# Fitting a helical minibinder to a Streptomyces ester cyclase

Consider a phenylalanine on a strand of a Streptomyces ester cyclase. Its aromatic ring lay between a helix and a hydrophobic stretch of sheet, and two helices of a 91-residue minibinder gathered around it. That enzyme was our target. All the structures and binding outcomes here came from computational prediction, and none was measured.

The target sequence: MTSTHPNALKLRELYADLSRIGEFVHDDVVLHPATRAVDPAVGDQVGREAVVEWERELLGATGDTLVMNVQDITANDQFGTVLGTLEGRFGDVPFAQAFCGVWRFENGKVTEHWENIYTPDLLASLVQVAPSRA

The starting binder: SSERKEEILEVIKELLEQILDEESAEEIMDIIKRYAEQEDMSSEDIHEAISKIANMLAEAVENSDNSDSEVSEEIINRILFLLLILFLRFN

Computed backbone of the complex, before any changes:
Amino acid sequence: MTSTHPNALKLRELYADLSRIGEFVHDDVVLHPATRAVDPAVGDQVGREAVVEWERELLGATGDTLVMNVQDITANDQFGTVLGTLEGRFGDVPFAQAFCGVWRFENGKVTEHWENIYTPDLLASLVQVAPSRA
Amino acid sequence: SSERKEEILEVIKELLEQILDEESAEEIMDIIKRYAEQEDMSSEDIHEAISKIANMLAEAVENSDNSDSEVSEEIINRILFLLLILFLRFN
Repeated sequence: MTSTHPNALKLRELYADLSRIGEFVHDDVVLHPATRAVDPAVGDQVGREAVVEWERELLGATGDTLVMNVQDITANDQFGTVLGTLEGRFGDVPFAQAFCGVWRFENGKVTEHWENIYTPDLLASLVQVAPSRA
Repeated sequence: SSERKEEILEVIKELLEQILDEESAEEIMDIIKRYAEQEDMSSEDIHEAISKIANMLAEAVENSDNSDSEVSEEIINRILFLLLILFLRFN
């Protein structure tokens, strides 16, 4: 479900074509990658150019098969959240991952973005088992 | 960090062993490690690498006697996502 707030409409457009992310962000935008949950040394993507390149690399690594299937968008003047499932394909094999994107806005432009996946602790699935074994 | 890279590789190996026999898991793991040693792979190179591994994995699972396709699909999904992280972040 998508609210009628202008920021929610912008997020709907953005998630329909991630290559356009540069049109929606402030010059000084910061993106916090989903991979930060796996490796704390993963750096934030700072600035419009870095964020655009980050998304371009993801699209390329999935062979331009990546689709962000949005299930819900909620936003106000300051924040937006997007829930859905990202889907793609490697060779003949499909993959899918539930995601939650959190977005901070100032004056209708994104200043900060947190990428999240619902299984952010893929290493933790072994850590959940590994701590009881160690 | 290189410690996290090794942890990801270990998790992938353990996931492979849940759906494949040891010989098949080792074969695929060797290919993954070879790609993980490459530097400066483009996003197209990454896509090709993961796609090759994905096709090999799907074929190996289909030839195994593992009958729980939902469990295998979930584990394959986890492996593919870990490969994406590995190659995008540590290459």

The ring belonged to the target's Phe90. Binder helices 3 and 4 covered it and its neighbors, while helix 1 reached the target's Val38, Asp39 and Leu126. Every edit was made in the binder, and each design was compared with the parent sequence, meaning the best one up to that point.

## The Phe90 patch and the Asp39 edge

We begin with Ala54→Phe, which was predicted to bind far more weakly. The alanine's methyl group had rested against the target's Phe90 and Val93, and with phenylalanine there was no reliable docked structure. The likely reading is that this tight spot had no room for a ring.

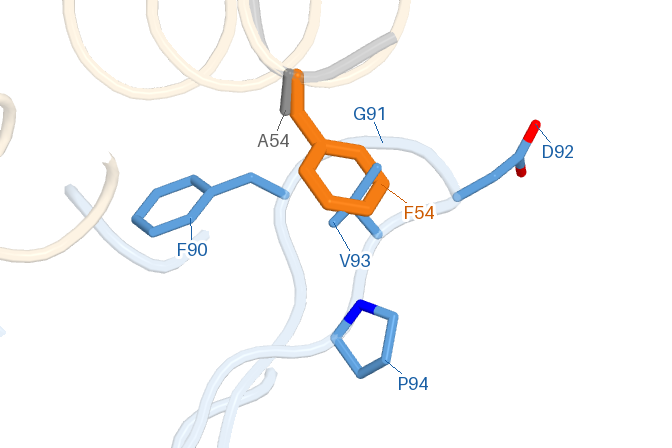
Ala54→Phe overlaid on the parent's pose near target Phe90 and Val93, with the old side chain gray, the new one orange and target residues blue. In every panel, a dashed line is a polar contact in that particular model; some don't hold up in repeat predictions, and the text doesn't count them.

With Arg4→Met, predicted affinity was much lower. Arginine had lain against the target's Asp39; methionine kept that contact and added Val38. Packing alone therefore doesn't explain the drop, but losing a positive charge beside an aspartate might.

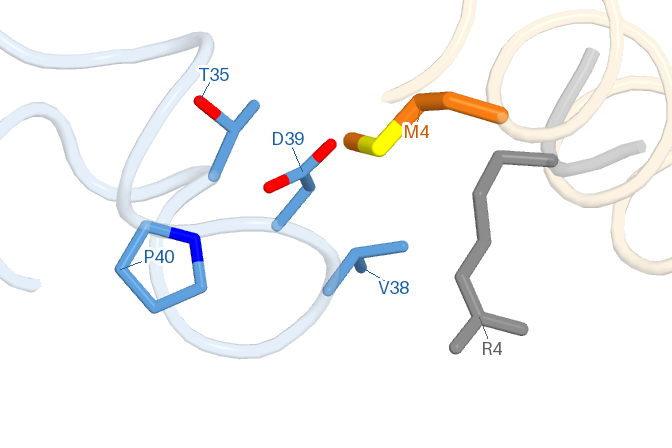
Arg4→Met beside target Val38, Asp39 and Pro40.

The combination Arg4→Met/Glu14→Ile/Asn55→Glu/Arg89→Asn was computed to be strongly unfavorable, and yielded no trustworthy complex. In the parent, binder Asn55 had hydrogen-bonded to the backbone of target Asp92, binder Arg89 had touched target Val42, and Glu14 had no lasting partner. Since the methionine was already costly alone, we cannot tell what the others contributed.

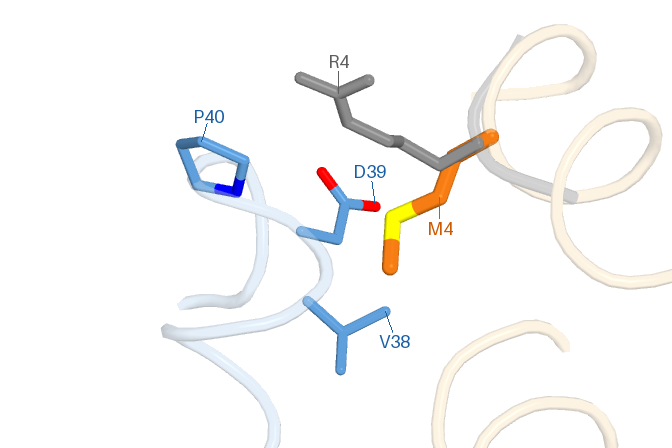
Arg4→Met, superimposed on the parent's pose, with target Val38, Asp39 and Pro40.

For Arg4→His/Ala54→Gly/Ile76→Phe/Arg89→Ile, predicted affinity also fell steeply, leaving the binding mode unresolved. These edits removed both arginines near the target's Asp39-to-Val42 loop and enlarged a residue that had only grazed target Val93. Glycine also took away the methyl at binder position 54 and may have loosened the helix.

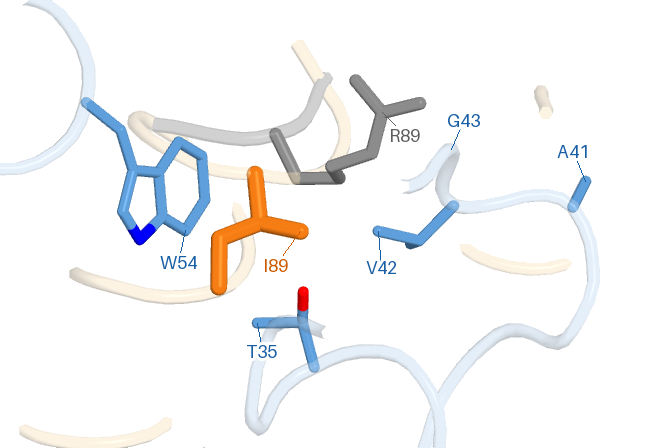
Binder Arg89→Ile placed on the parent's pose near target Thr35, Val42 and Trp54.

## The faces of helices 3 and 4

The design Ile8→Tyr/His47→Tyr/Leu80→Val/Leu84→Met was predicted to bind more weakly. Both tyrosines found hydrogen bonds, Tyr8 to target Asp39 and Tyr47 to the backbone of target Arg89, and Met84 met the target's Phe90. However, Tyr8 left target Val38, the shorter Val80 no longer reached target Val93, and binder Asn77 lost its bond to the backbone of target Ala96. Those losses may have outweighed the gains.

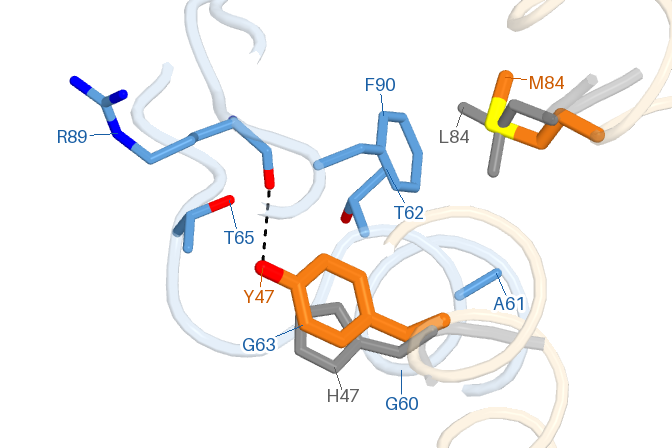
His47→Tyr and Leu84→Met around target Ala61, Thr62, Arg89 and Phe90.

Next came Ile50→Leu/Ala54→Pro/Asn77→Lys/Leu84→Glu, with far lower predicted affinity and no dependable pose. All four original residues had bordered the target's Phe90-to-Ala96 stretch. Proline tends to break a helix, and charges are costly to bury against hydrophobic surface, so there were several plausible culprits.

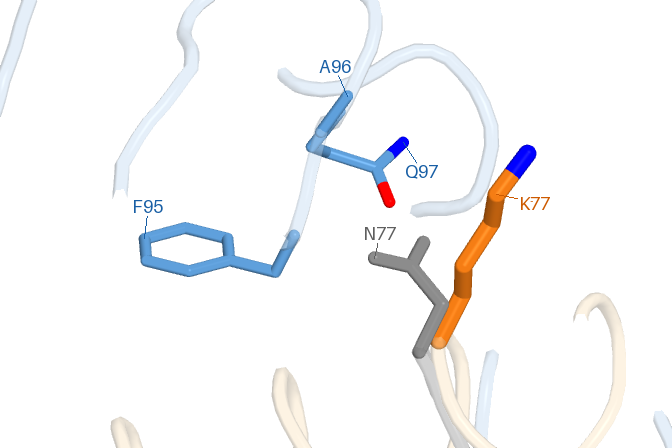
Asn77→Lys laid onto the parent's pose beside target Phe95, Ala96 and Gln97.

Ser51→Thr was predicted to bind more tightly, and became the parent sequence. Serine had touched the target's Phe90 and hydrogen-bonded to its Gly91 backbone; threonine kept only the ring contact. Elsewhere, binder Arg4 and Arg78 gained bonds to the backbones of target Val38 and Ser125, respectively, while binder Asn55 lost its bond. The extra methyl perhaps suited the ring and reseated the binder slightly.

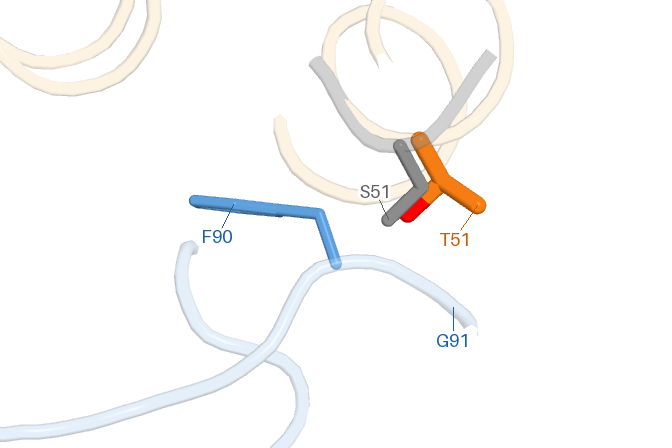
Ser51→Thr next to target Phe90 and Gly91.

On that background, Asn77→Ser was computed to be unfavorable. Like asparagine, serine touched target Phe95 and bonded to the Ala96 backbone, so the local contacts offer no explanation. Farther away, binder His47 lost target Thr62, and binder Arg78 lost its bond to target Ser125.

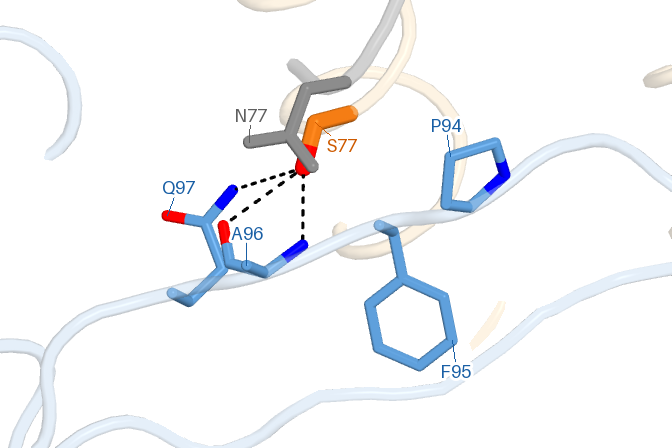
Asn77→Ser against target Phe95 and Ala96.

## Helix 1 and the flanks of the site

Predicted affinity was lower for Ser1→Gln/Val11→Ala/Gln18→Tyr/Leu82→Ile. Ile82 added target Leu122 to its contact with Leu126, but helix 1 loosened at three points. Position 1 gave up hydrogen bonding to target Asp39, position 11 lost its packing on target Leu123 and Val127, and position 18 lost its bond to that valine's backbone. Weaker anchoring of this helix is a reasonable inference.

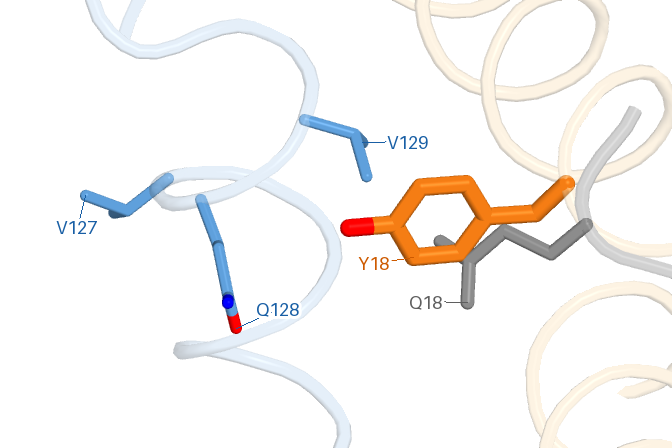
Gln18→Tyr near target Val127, Gln128 and Val129.

Ser1→His/Arg4→Trp/Leu15→Val/Gln18→Thr was predicted to bind much more weakly, with no credible placement on the target. Binder Ser1 and Arg4 had held the target's Val38 and Asp39, while Leu15 and Gln18 had held its Val127. Both ends of the helix were thus disturbed together, and the blame cannot be divided.

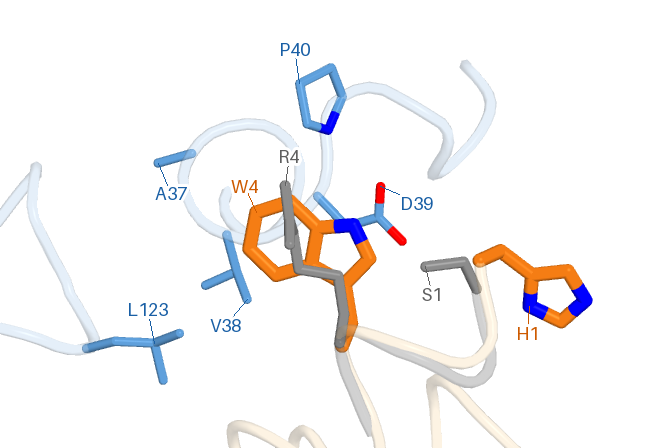
Arg4→Trp and Ser1→His overlaid on the parent's pose by target Val38, Asp39 and Pro40.

With Glu7→Arg/His47→Tyr/Asn77→Ser/Leu88→Arg, predicted affinity was higher, and all four edits were carried into a new parent sequence. The binder shifted on the target. Where glutamate had touched target Leu123, Arg7 lay along Leu126 and Gln128 and bonded to the Ser125 backbone. Tyr47 kept histidine's contacts with target Ala61, Thr62, Gly63 and Phe90, adding a bond to the Gly91 backbone. Ser77 preserved asparagine's contacts.

At position 88, leucine had covered target Glu57, Leu58 and Ala61; arginine packed on Trp54 and Leu58 and bonded to the Trp54 backbone. Binder Arg78 also formed a salt bridge with target Asp121. Arginine can lay its long stem on hydrophobic surface while its tip reaches a carbonyl, which may suit these flanks. Still, no single edit earns the credit, and both Tyr47 and Ser77 had appeared earlier in designs predicted to be weaker.

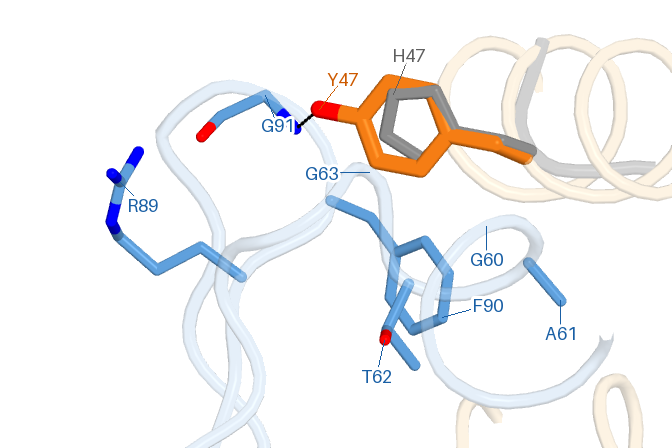
His47→Tyr among target Ala61, Thr62, Gly63, Phe90 and Gly91.

Ile8→Leu left predicted affinity essentially unchanged, and the parent stayed. Isoleucine had packed against target Val38, whereas leucine merely brushed target Leu126. That valine contact seems to have been dispensable, or offset by binder Arg89 settling closer to target Asp39.

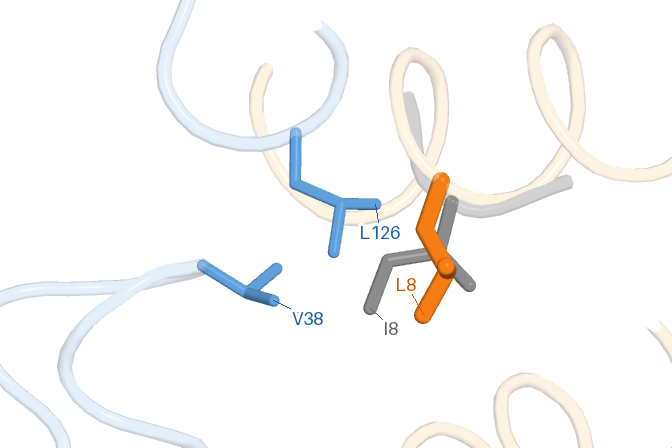
Ile8→Leu with target Val38 and Leu126.

## Helix 4 and its surroundings

The set Glu23→Lys/Asp68→Ser/Phe81→Tyr/Phe90→Tyr was computed to be about neutral, and was not kept. Positions 23 and 68 stayed clear of the target. Tyr81 retained target Gln97 while trading Ile117 for Leu86, and the binder's own Tyr90 leaned more firmly on target Asp39. Both aromatic positions apparently had room for a hydroxyl.

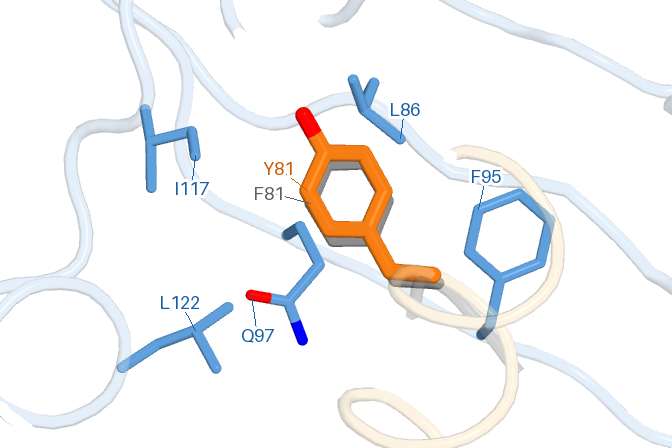
Phe81→Tyr near target Leu86, Gln97 and Ile117.

Leu82→Lys likewise made little difference to predicted affinity, so leucine remained. It had packed on target Leu122 and Leu126, while lysine only skimmed Leu122, and binder Ser1, Arg4 and Arg7 lost hydrogen bonds to the target. The contacts don't explain why this cost so little.

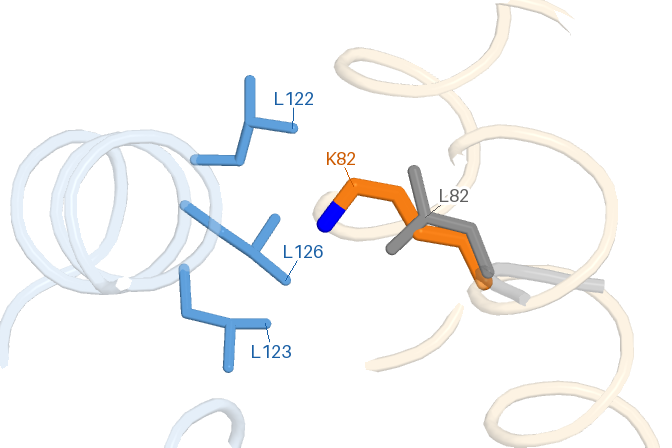
Leu82→Lys beside target Leu122, Leu123 and Leu126.

Tyr47→Asn/Ala54→Leu/Ser77→Tyr/Arg89→Val gave far lower predicted affinity, and no convincing complex emerged. The edits removed a ring from beside the target's Phe90, added bulk against its Val93 and Phe95, and eliminated the salt bridge from binder Arg89 to target Asp39. Crowding at position 54 would fit the phenylalanine result, though it was not isolated here.

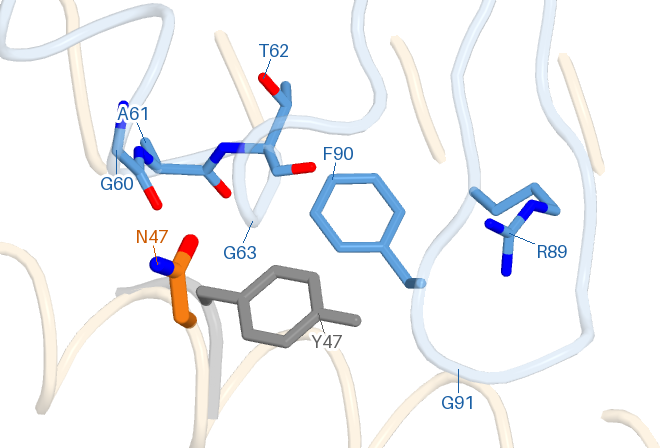
Tyr47→Asn superimposed on the parent's pose near target Ala61, Thr62 and Phe90.

The design Arg4→Lys/Arg7→Gln/Glu17→Arg/Arg88→Tyr was predicted to bind far more weakly, in a shifted pose. Lys4 still touched target Val38 but lost its backbone bond and the Asp39 contact. Gln7 abandoned target Ser125, Leu126 and Gln128 for Ala130, and Arg17 found no steady partner. Tyr88 bonded to the backbones of target Trp54 and Leu58, yet binder Leu84 and Ile85 lost target Thr62 and Thr35. Keeping a positive charge at position 4 was not enough in this combination.

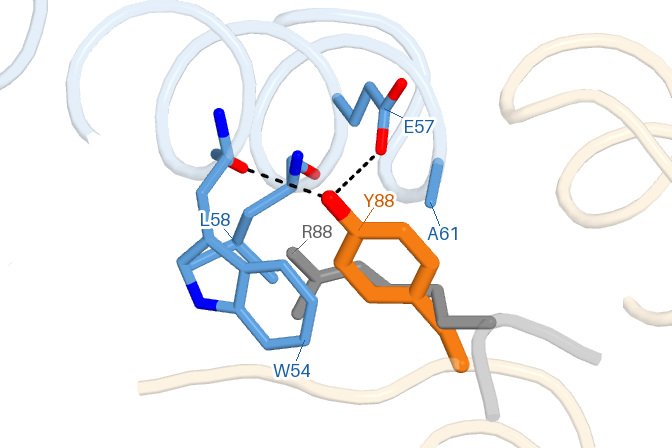
Arg88→Tyr alongside target Trp54, Glu57, Leu58 and Ala61.

## The whole interface

The best design carried Glu7→Arg/His47→Tyr/Ser51→Thr/Asn77→Ser/Leu88→Arg. It was predicted to bind far more tightly than the starting binder, with a confidently modelled interface.

Its sequence: SSERKERILEVIKELLEQILDEESAEEIMDIIKRYAEQEDMSSEDIYEAITKIANMLAEAVENSDNSDSEVSEEIISRILFLLLILFRRFN

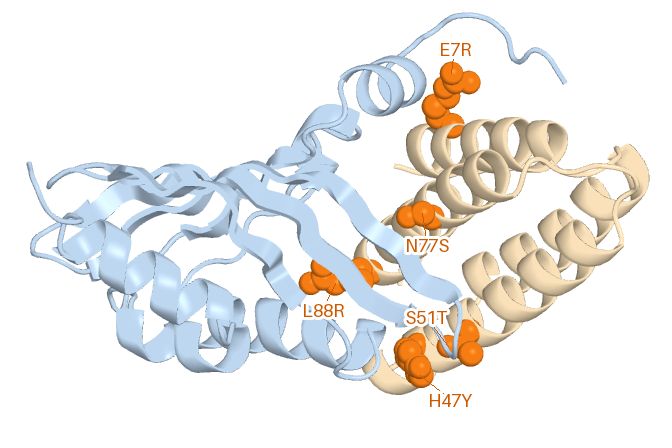
The final complex, with the target pale blue, the binder pale orange and side chains that differ from the start as orange spheres.

So what did this target want? At the center, the predictions favored a close, largely hydrophobic fit around its Phe90, Val93 and Phe95, supplied by binder Tyr47, Ile50, Thr51, Ala54 and Leu80. Threonine at 51 was the only edit shown to raise predicted affinity by itself. Binder position 77 held the target's Ala96 backbone with a small polar side chain, although serine was favored only alongside other edits.

Around the edges, the predictions favored arginines: binder Arg4 and Arg89 by target Asp39, Arg7 by target Ser125, Arg78 by target Asp121 and Arg88 by target Trp54. Only Arg4 was tested alone. Binder positions 8, 81, 82 and 90 accepted the substitutions in the neutral designs without any predicted gain.

Above all, the predictions argued against replacing binder Arg4 or Ala54, since every design that did so had much lower computed affinity. More tentatively, they disfavored shrinking binder Val11 or Leu80, replacing binder Arg89, and putting bulk or charge at binder positions 77 and 84.